Client: Which surface does this minibinder cover on its target, a DUF547 domain-containing protein from Bacteroidota?

The target sequence is: MKRFSLTLFSFYLVFFSFSSLGQSKINKEPNEFVRLSMNLISAVKNSGDYQKYVNEYKALPLKELAESLDTDQKIKAFWINTYNAYVQIILTDDPSLFDDRGAFFKADQVNVGGELLSLDFIEHGIIRGSKVKLSMGFLNDPFASKLEKQFRVDDADGRIHFALNCGATSCPYVAVYSAYELDKELDQITRQFLKRTTDYNKSEDEVYVTTLFSWFKGDFSDGGGVIGFLKKYDCIPEDADPKVNYKDYDWTLDLGNFIELQ

The starting binder is: MDLSKLSKEEQQKVILDFGLKEFVKMIAEESGKAKAASFLDMDVEDLMKRVPMQLNEEVKADPELIKKAVREVLK

Consultant: It covers a patch around the target's Trp215 and Phe216, flanked by a loop carrying Leu134 and Met136, the stretch from Lys243 to Trp251, and Asp100 and Arg101. All structures and binding outcomes here are computed predictions, with no assay behind them.

Client: Taking the starting binder as the baseline, what does p.Glu57Arg do?

Consultant: The candidate ranks worse. Glu57, in the binder's fourth helix, lies near the target's Asp100, so reversing its charge might seem helpful. But the arginine variant has no reliable pose, and the original contacts don't explain the decline.

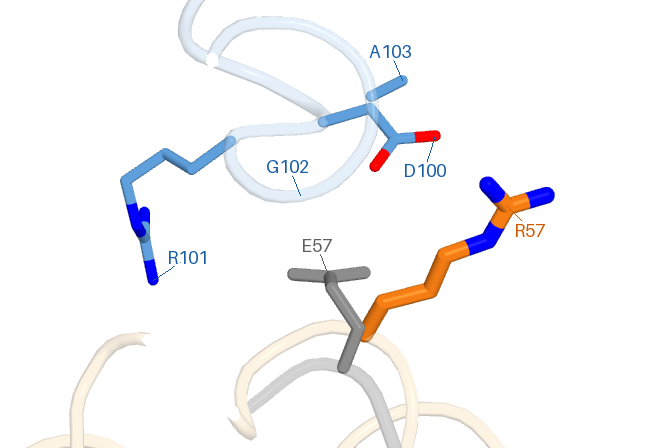
The p.Glu57Arg site near target Asp100 and Arg101, with the old side chain gray, the new one orange and target residues blue. Only one of the repeated predictions is pictured each time, with dashes for its possible hydrogen bonds; the text goes by what most predictions agree on, which may be fewer bonds.

Client: And p.Arg50Asn, in the third helix?

Consultant: Computed binding goes down. The binder's Arg50 forms a salt bridge with target Asp248, while its backbone hydrogen-bonds to Trp215. Asparagine is shorter and neutral, so losing the charge pair is a likely cause, though its placement is uncertain.

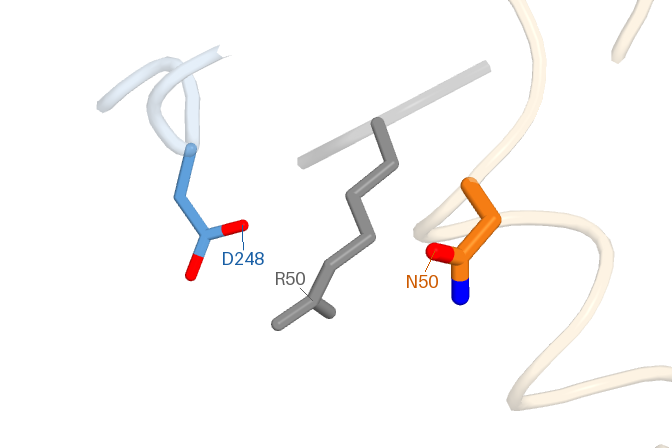
The p.Arg50Asn substitution beside target Asp248.

Client: What about p.Phe18Thr/p.Asn56Gln?

Consultant: Predicted affinity rises, making this the baseline. In the first helix, Thr18 gives up the phenylalanine's packing against target Ser135 and Leu139. In the fourth, Gln56 keeps the hydrogen bond to target Arg101 and, being one carbon longer, also reaches Trp251. The binder's Val51 gains a backbone hydrogen bond to target Trp215, while its Ser4 leaves Phe143. Neither substitution can be credited alone.

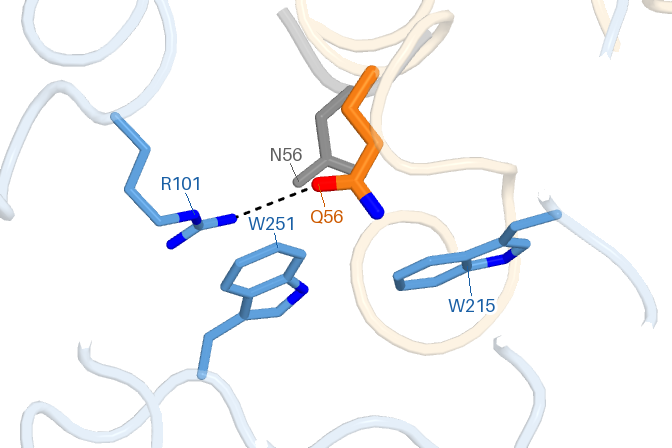
The p.Asn56Gln substitution with target Arg101, Trp215 and Trp251.

Client: How does p.Lys49Asn/p.Gln56Phe compare?

Consultant: It ranks worse. The binder's Lys49 lies against target Asp248 and pairs backbone to backbone with Tyr249. Asparagine removes a positive charge beside that acid, and phenylalanine cannot replace Gln56's hydrogen bond to target Arg101. Either could matter, and the new pose is too uncertain to tell.

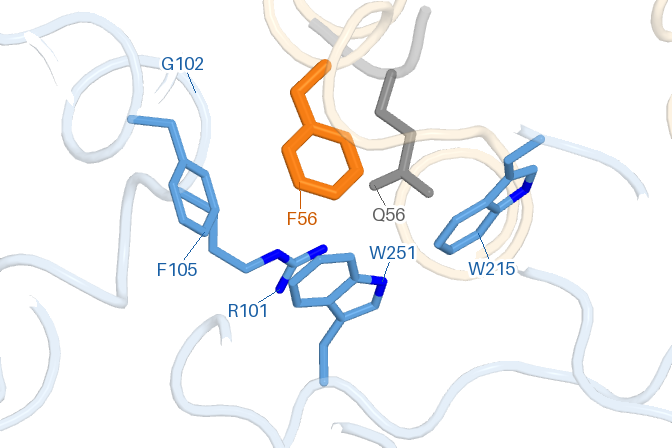
The p.Gln56Phe substitution near target Arg101, Phe105 and Trp251.

Client: What happens with p.Arg50Tyr?

Consultant: Predicted affinity falls sharply, and no dependable pose emerges. Like asparagine, tyrosine cannot form the salt bridge to target Asp248. Its rigid ring may also fit poorly where a flexible chain lay.

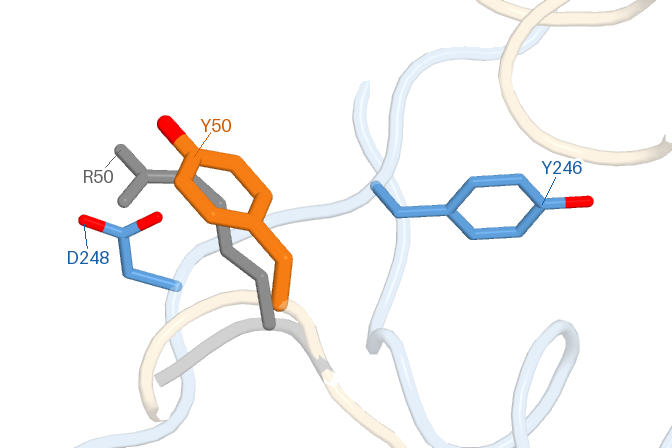
The p.Arg50Tyr variant laid onto the baseline pose, beside target Tyr246 and Asp248.

Client: And p.Pro52His/p.Glu58Tyr?

Consultant: That candidate ranks far worse, with no clear binding arrangement. Pro52, in the binder's loop between the third and fourth helices, rests on target Met136 and Trp215, whereas Glu58 only grazes Leu134. I suspect the lost proline, but the pair doesn't isolate it.

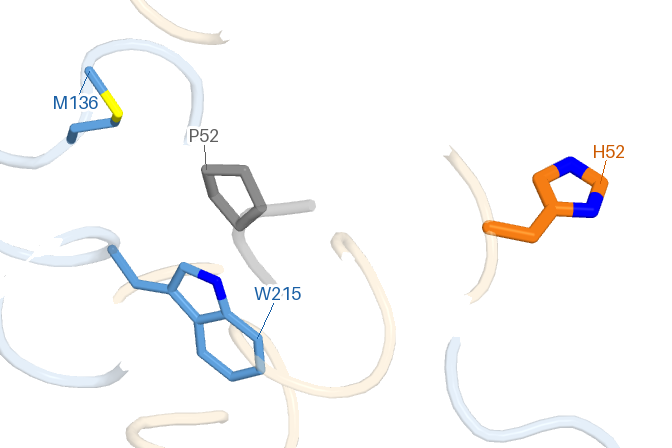
The p.Pro52His substitution laid onto the baseline pose, with target Met136 and Trp215.

Client: Further along that loop, what of p.Met53Glu/p.Gln54Glu?

Consultant: Computed binding drops steeply. The binder's Met53 nestles against target Trp215 and Trp251. Its Gln54 contacts Lys133 and Phe216 and hydrogen-bonds to the Trp215 backbone. The variant cannot be placed reliably, but two carboxylates would probably be costly to bury among aromatic rings, and glutamate lacks glutamine's hydrogen-bond donor.

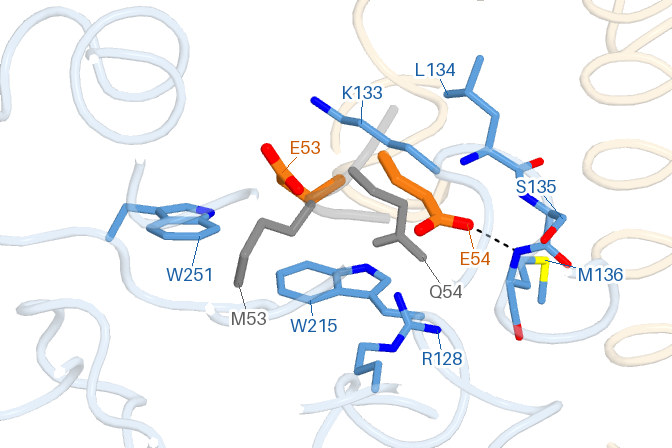
The p.Met53Glu/p.Gln54Glu substitutions near target Lys133, Trp215 and Trp251.

Client: Where does p.Ser31Asp rank?

Consultant: Worse than the baseline. Ser31, in the binder's first helix, hydrogen-bonds through its backbone to target Lys243 and through its hydroxyl to the Val244 backbone. Aspartate bonds to Tyr246 instead, and the pose shifts. The binder's Ile27 and Arg50 gain contacts, but its Glu30 loses Tyr246 and its Met26 loses Ser214. The small hydroxyl seems to help hold the helix in position.

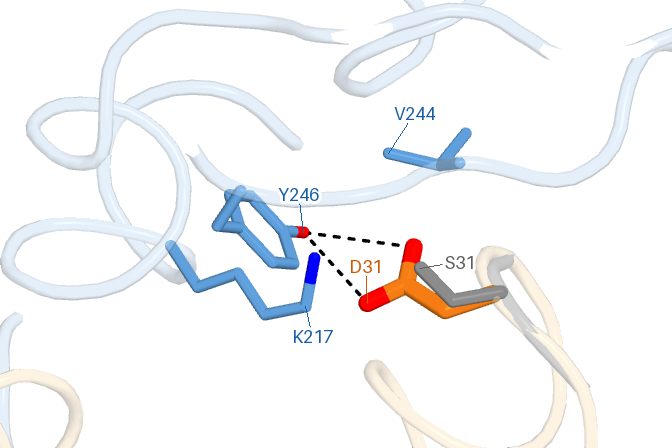
The p.Ser31Asp site with target Lys217, Val244 and Tyr246, the old binder laid onto the new pose.

Client: What does p.Leu16Val/p.Met26Asp do in that helix?

Consultant: Computed binding goes up, and both substitutions carry forward. Leu16 only brushes target Leu134, and Val16 has no consistent contact. Met26 lies against target Ser214 and Lys217, while Asp26 gives up the former and adds a salt bridge to the latter. That charge pair is a plausible source of the gain, though the valine may contribute.

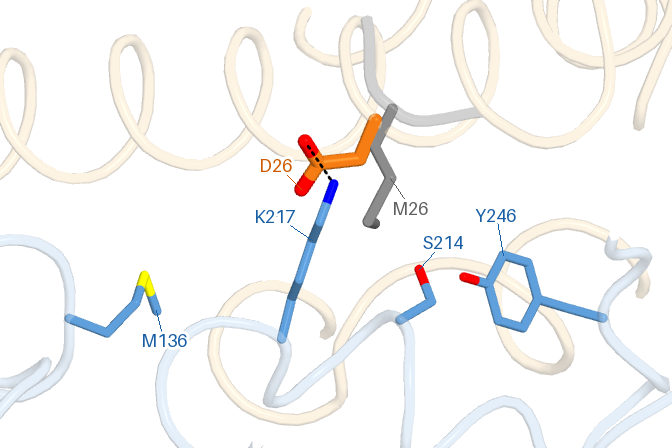
The p.Met26Asp substitution with target Ser214, Lys217 and Tyr246.

Client: How does p.Pro52Phe fare?

Consultant: It ranks much worse and has no trustworthy pose. Proline sits against target Trp215 and also restricts the binder's backbone. Since this substitution stands alone, it suggests that a larger hydrophobic ring cannot replace proline's compact shape or stiffness.

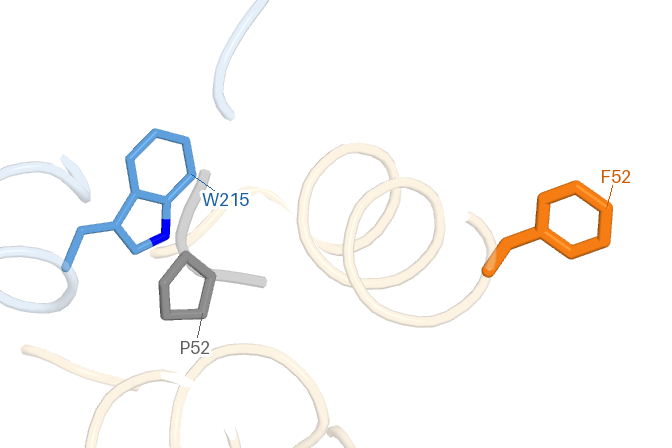
The p.Pro52Phe variant laid onto the baseline pose, beside target Trp215.

Client: And p.Phe23Leu/p.Arg50His?

Consultant: Predicted affinity falls a long way, leaving the pose unresolved. The binder's Phe23 makes only glancing contact with target Ser214 here. Histidine is short and mostly neutral, so it is unlikely to preserve Arg50's salt bridge to target Asp248. That fits the other replacements at 50, although the leucine may share responsibility.

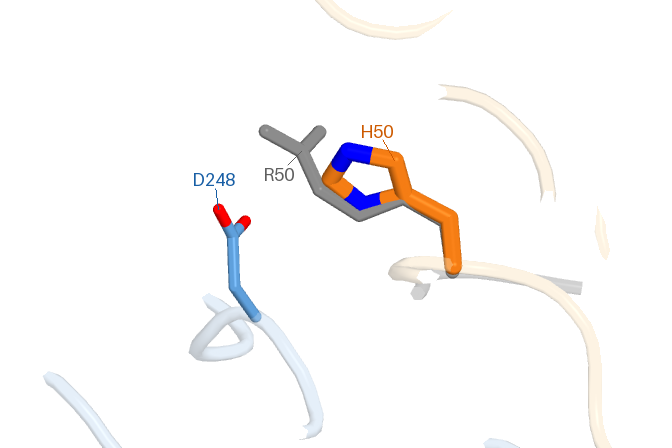
The p.Arg50His substitution beside target Asp248.

Client: What about p.Leu3Phe/p.Lys49Ile?

Consultant: This one ranks far worse, again without a convincing pose. Leu3, near the binder's N-terminus, has no stable target contact in the baseline. Isoleucine replaces Lys49's flexible, charged chain beside target Asp248 with a branched, nonpolar one, which might also disturb the backbone pairing with Tyr249. Both candidates that change this lysine decline, but each carries a second substitution.

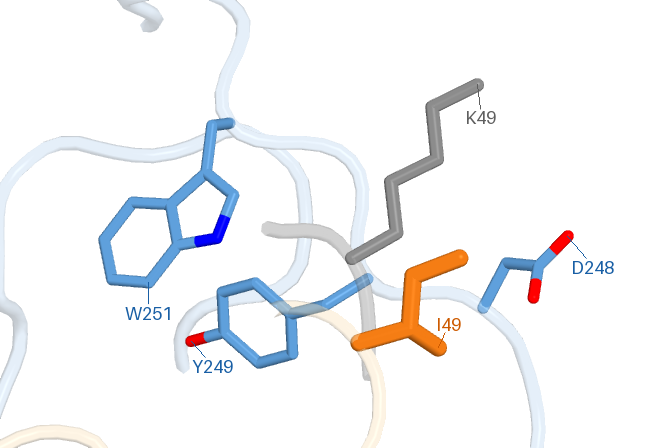
The p.Lys49Ile substitution with target Asp248, Tyr249 and Trp251.

Client: How does p.Ile15Gln/p.Val16Tyr turn out?

Consultant: Computed binding is essentially unchanged, so the baseline stays. In the first helix, Gln15 keeps the isoleucine's contact with target Leu134 and adds Val132. Tyr16 also reaches Leu134, and the binder's Gln11 picks up Pro142. Extra contacts need not improve a prediction, and the two substitutions might offset each other.

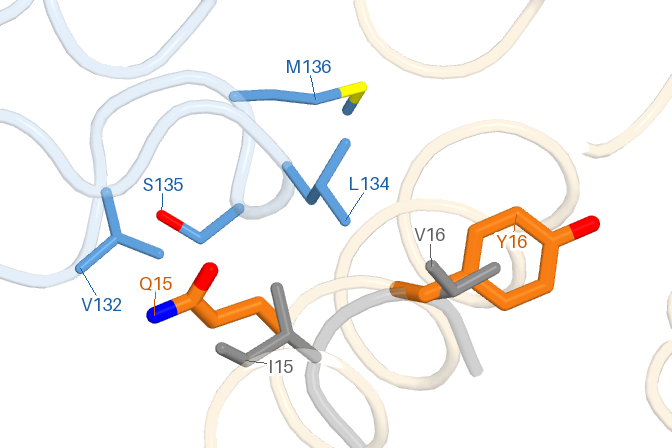
The p.Ile15Gln/p.Val16Tyr substitutions beside target Val132, Leu134 and Met136.

Client: And p.Phe23Trp?

Consultant: It ranks better and becomes the baseline. Where phenylalanine hardly meets target Ser214, tryptophan presses against both Ser214 and Met136 and hydrogen-bonds to the serine. The larger ring probably fills spare room, while its NH offers a donor that phenylalanine lacks.

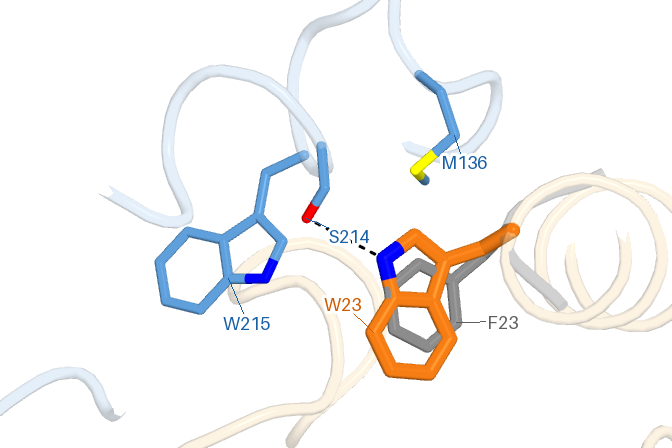
The p.Phe23Trp substitution with target Met136, Ser214 and Trp215.

Client: What is the result for p.Pro52Ile?

Consultant: Computed binding goes down sharply, and the binder's placement is uncertain. Isoleucine is hydrophobic enough for target Met136 and Trp215, which the proline touches. Taken with the histidine and phenylalanine variants, this suggests the loop depends on proline's particular geometry.

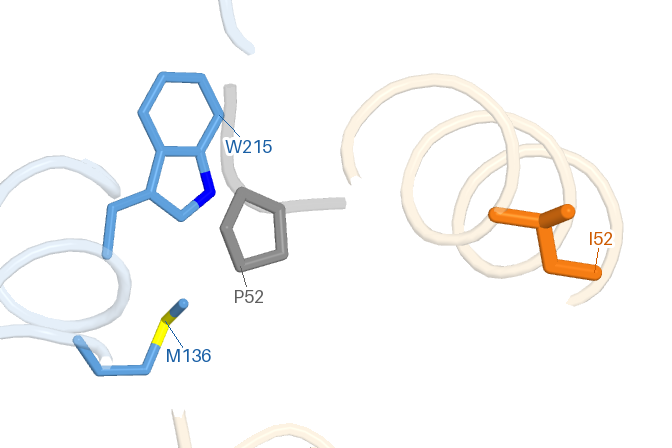
The p.Pro52Ile variant laid onto the baseline pose, with target Met136 and Trp215.

Client: And p.Gln11Met/p.Val51Ser?

Consultant: The candidate ranks far worse, with no credible pose. The binder's Gln11 lies against target Phe143, and its Val51 just skims Trp215. These modest contacts don't explain so large a drop. Serine might loosen the loop next to Pro52, but that is conjecture.

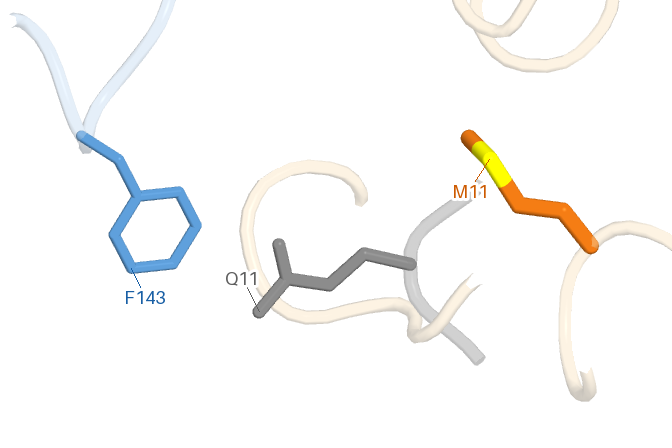
The p.Gln11Met substitution laid onto the baseline pose, beside target Phe143.

Client: What does p.Ile15Leu do?

Consultant: Predicted affinity rises, and the substitution is kept. In this baseline, Ile15 contacts target Val132 and Leu134, whereas leucine contacts Leu134 and Met136. The binder's Gln11 also loses Phe143. Leucine branches farther from the backbone, which may suit both this nonpolar patch and the binder's helix.

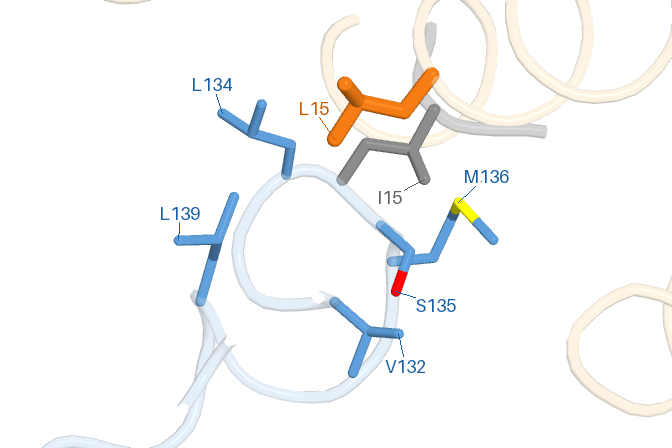
The p.Ile15Leu substitution with target Val132, Leu134 and Met136.

Client: Which design is best overall?

Consultant: The one carrying p.Ile15Leu/p.Leu16Val/p.Phe18Thr/p.Phe23Trp/p.Met26Asp/p.Asn56Gln. It ranks far better than the start, and its interface is predicted with confidence.

Its sequence is: MDLSKLSKEEQQKVLVDTGLKEWVKDIAEESGKAKAASFLDMDVEDLMKRVPMQLQEEVKADPELIKKAVREVLK

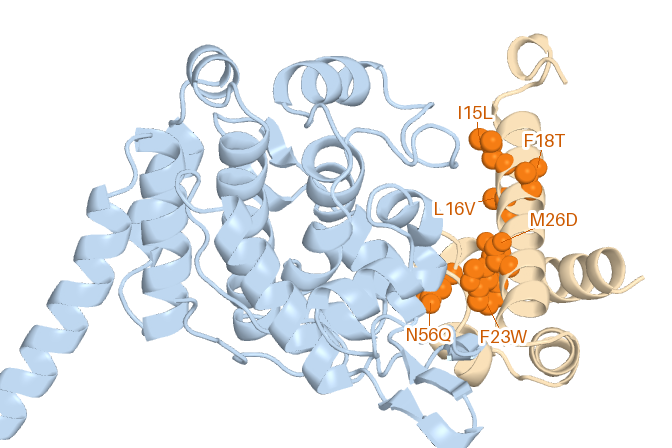
The final complex, with the target pale blue, the binder pale orange and side chains that differ from the start as orange spheres.

Client: So what does this target want from a binder?

Consultant: The predictions favor keeping the binder's central segment intact: Arg50 paired with target Asp248, Pro52 against Trp215, nonpolar Met53 among Trp215, Phe216 and Trp251, and Gln54 bonding to the Trp215 backbone. Lys49, Val51 and Gln56 also look worth keeping, though that evidence comes from paired substitutions.

Along the binder's first helix, they favor leucine at 15 for target Leu134 and Met136, tryptophan at 23 for Ser214, acids at 26 and 30 for Lys217, and a small serine at 31 beside Val244. Glu57, in the fourth helix, forms a salt bridge with target Lys106 in the final model, despite having Asp100 nearby.

They argue against replacing the binder's Arg50 or Pro52, making 53 and 54 both acidic, putting aspartate at 31, or switching 57 to arginine.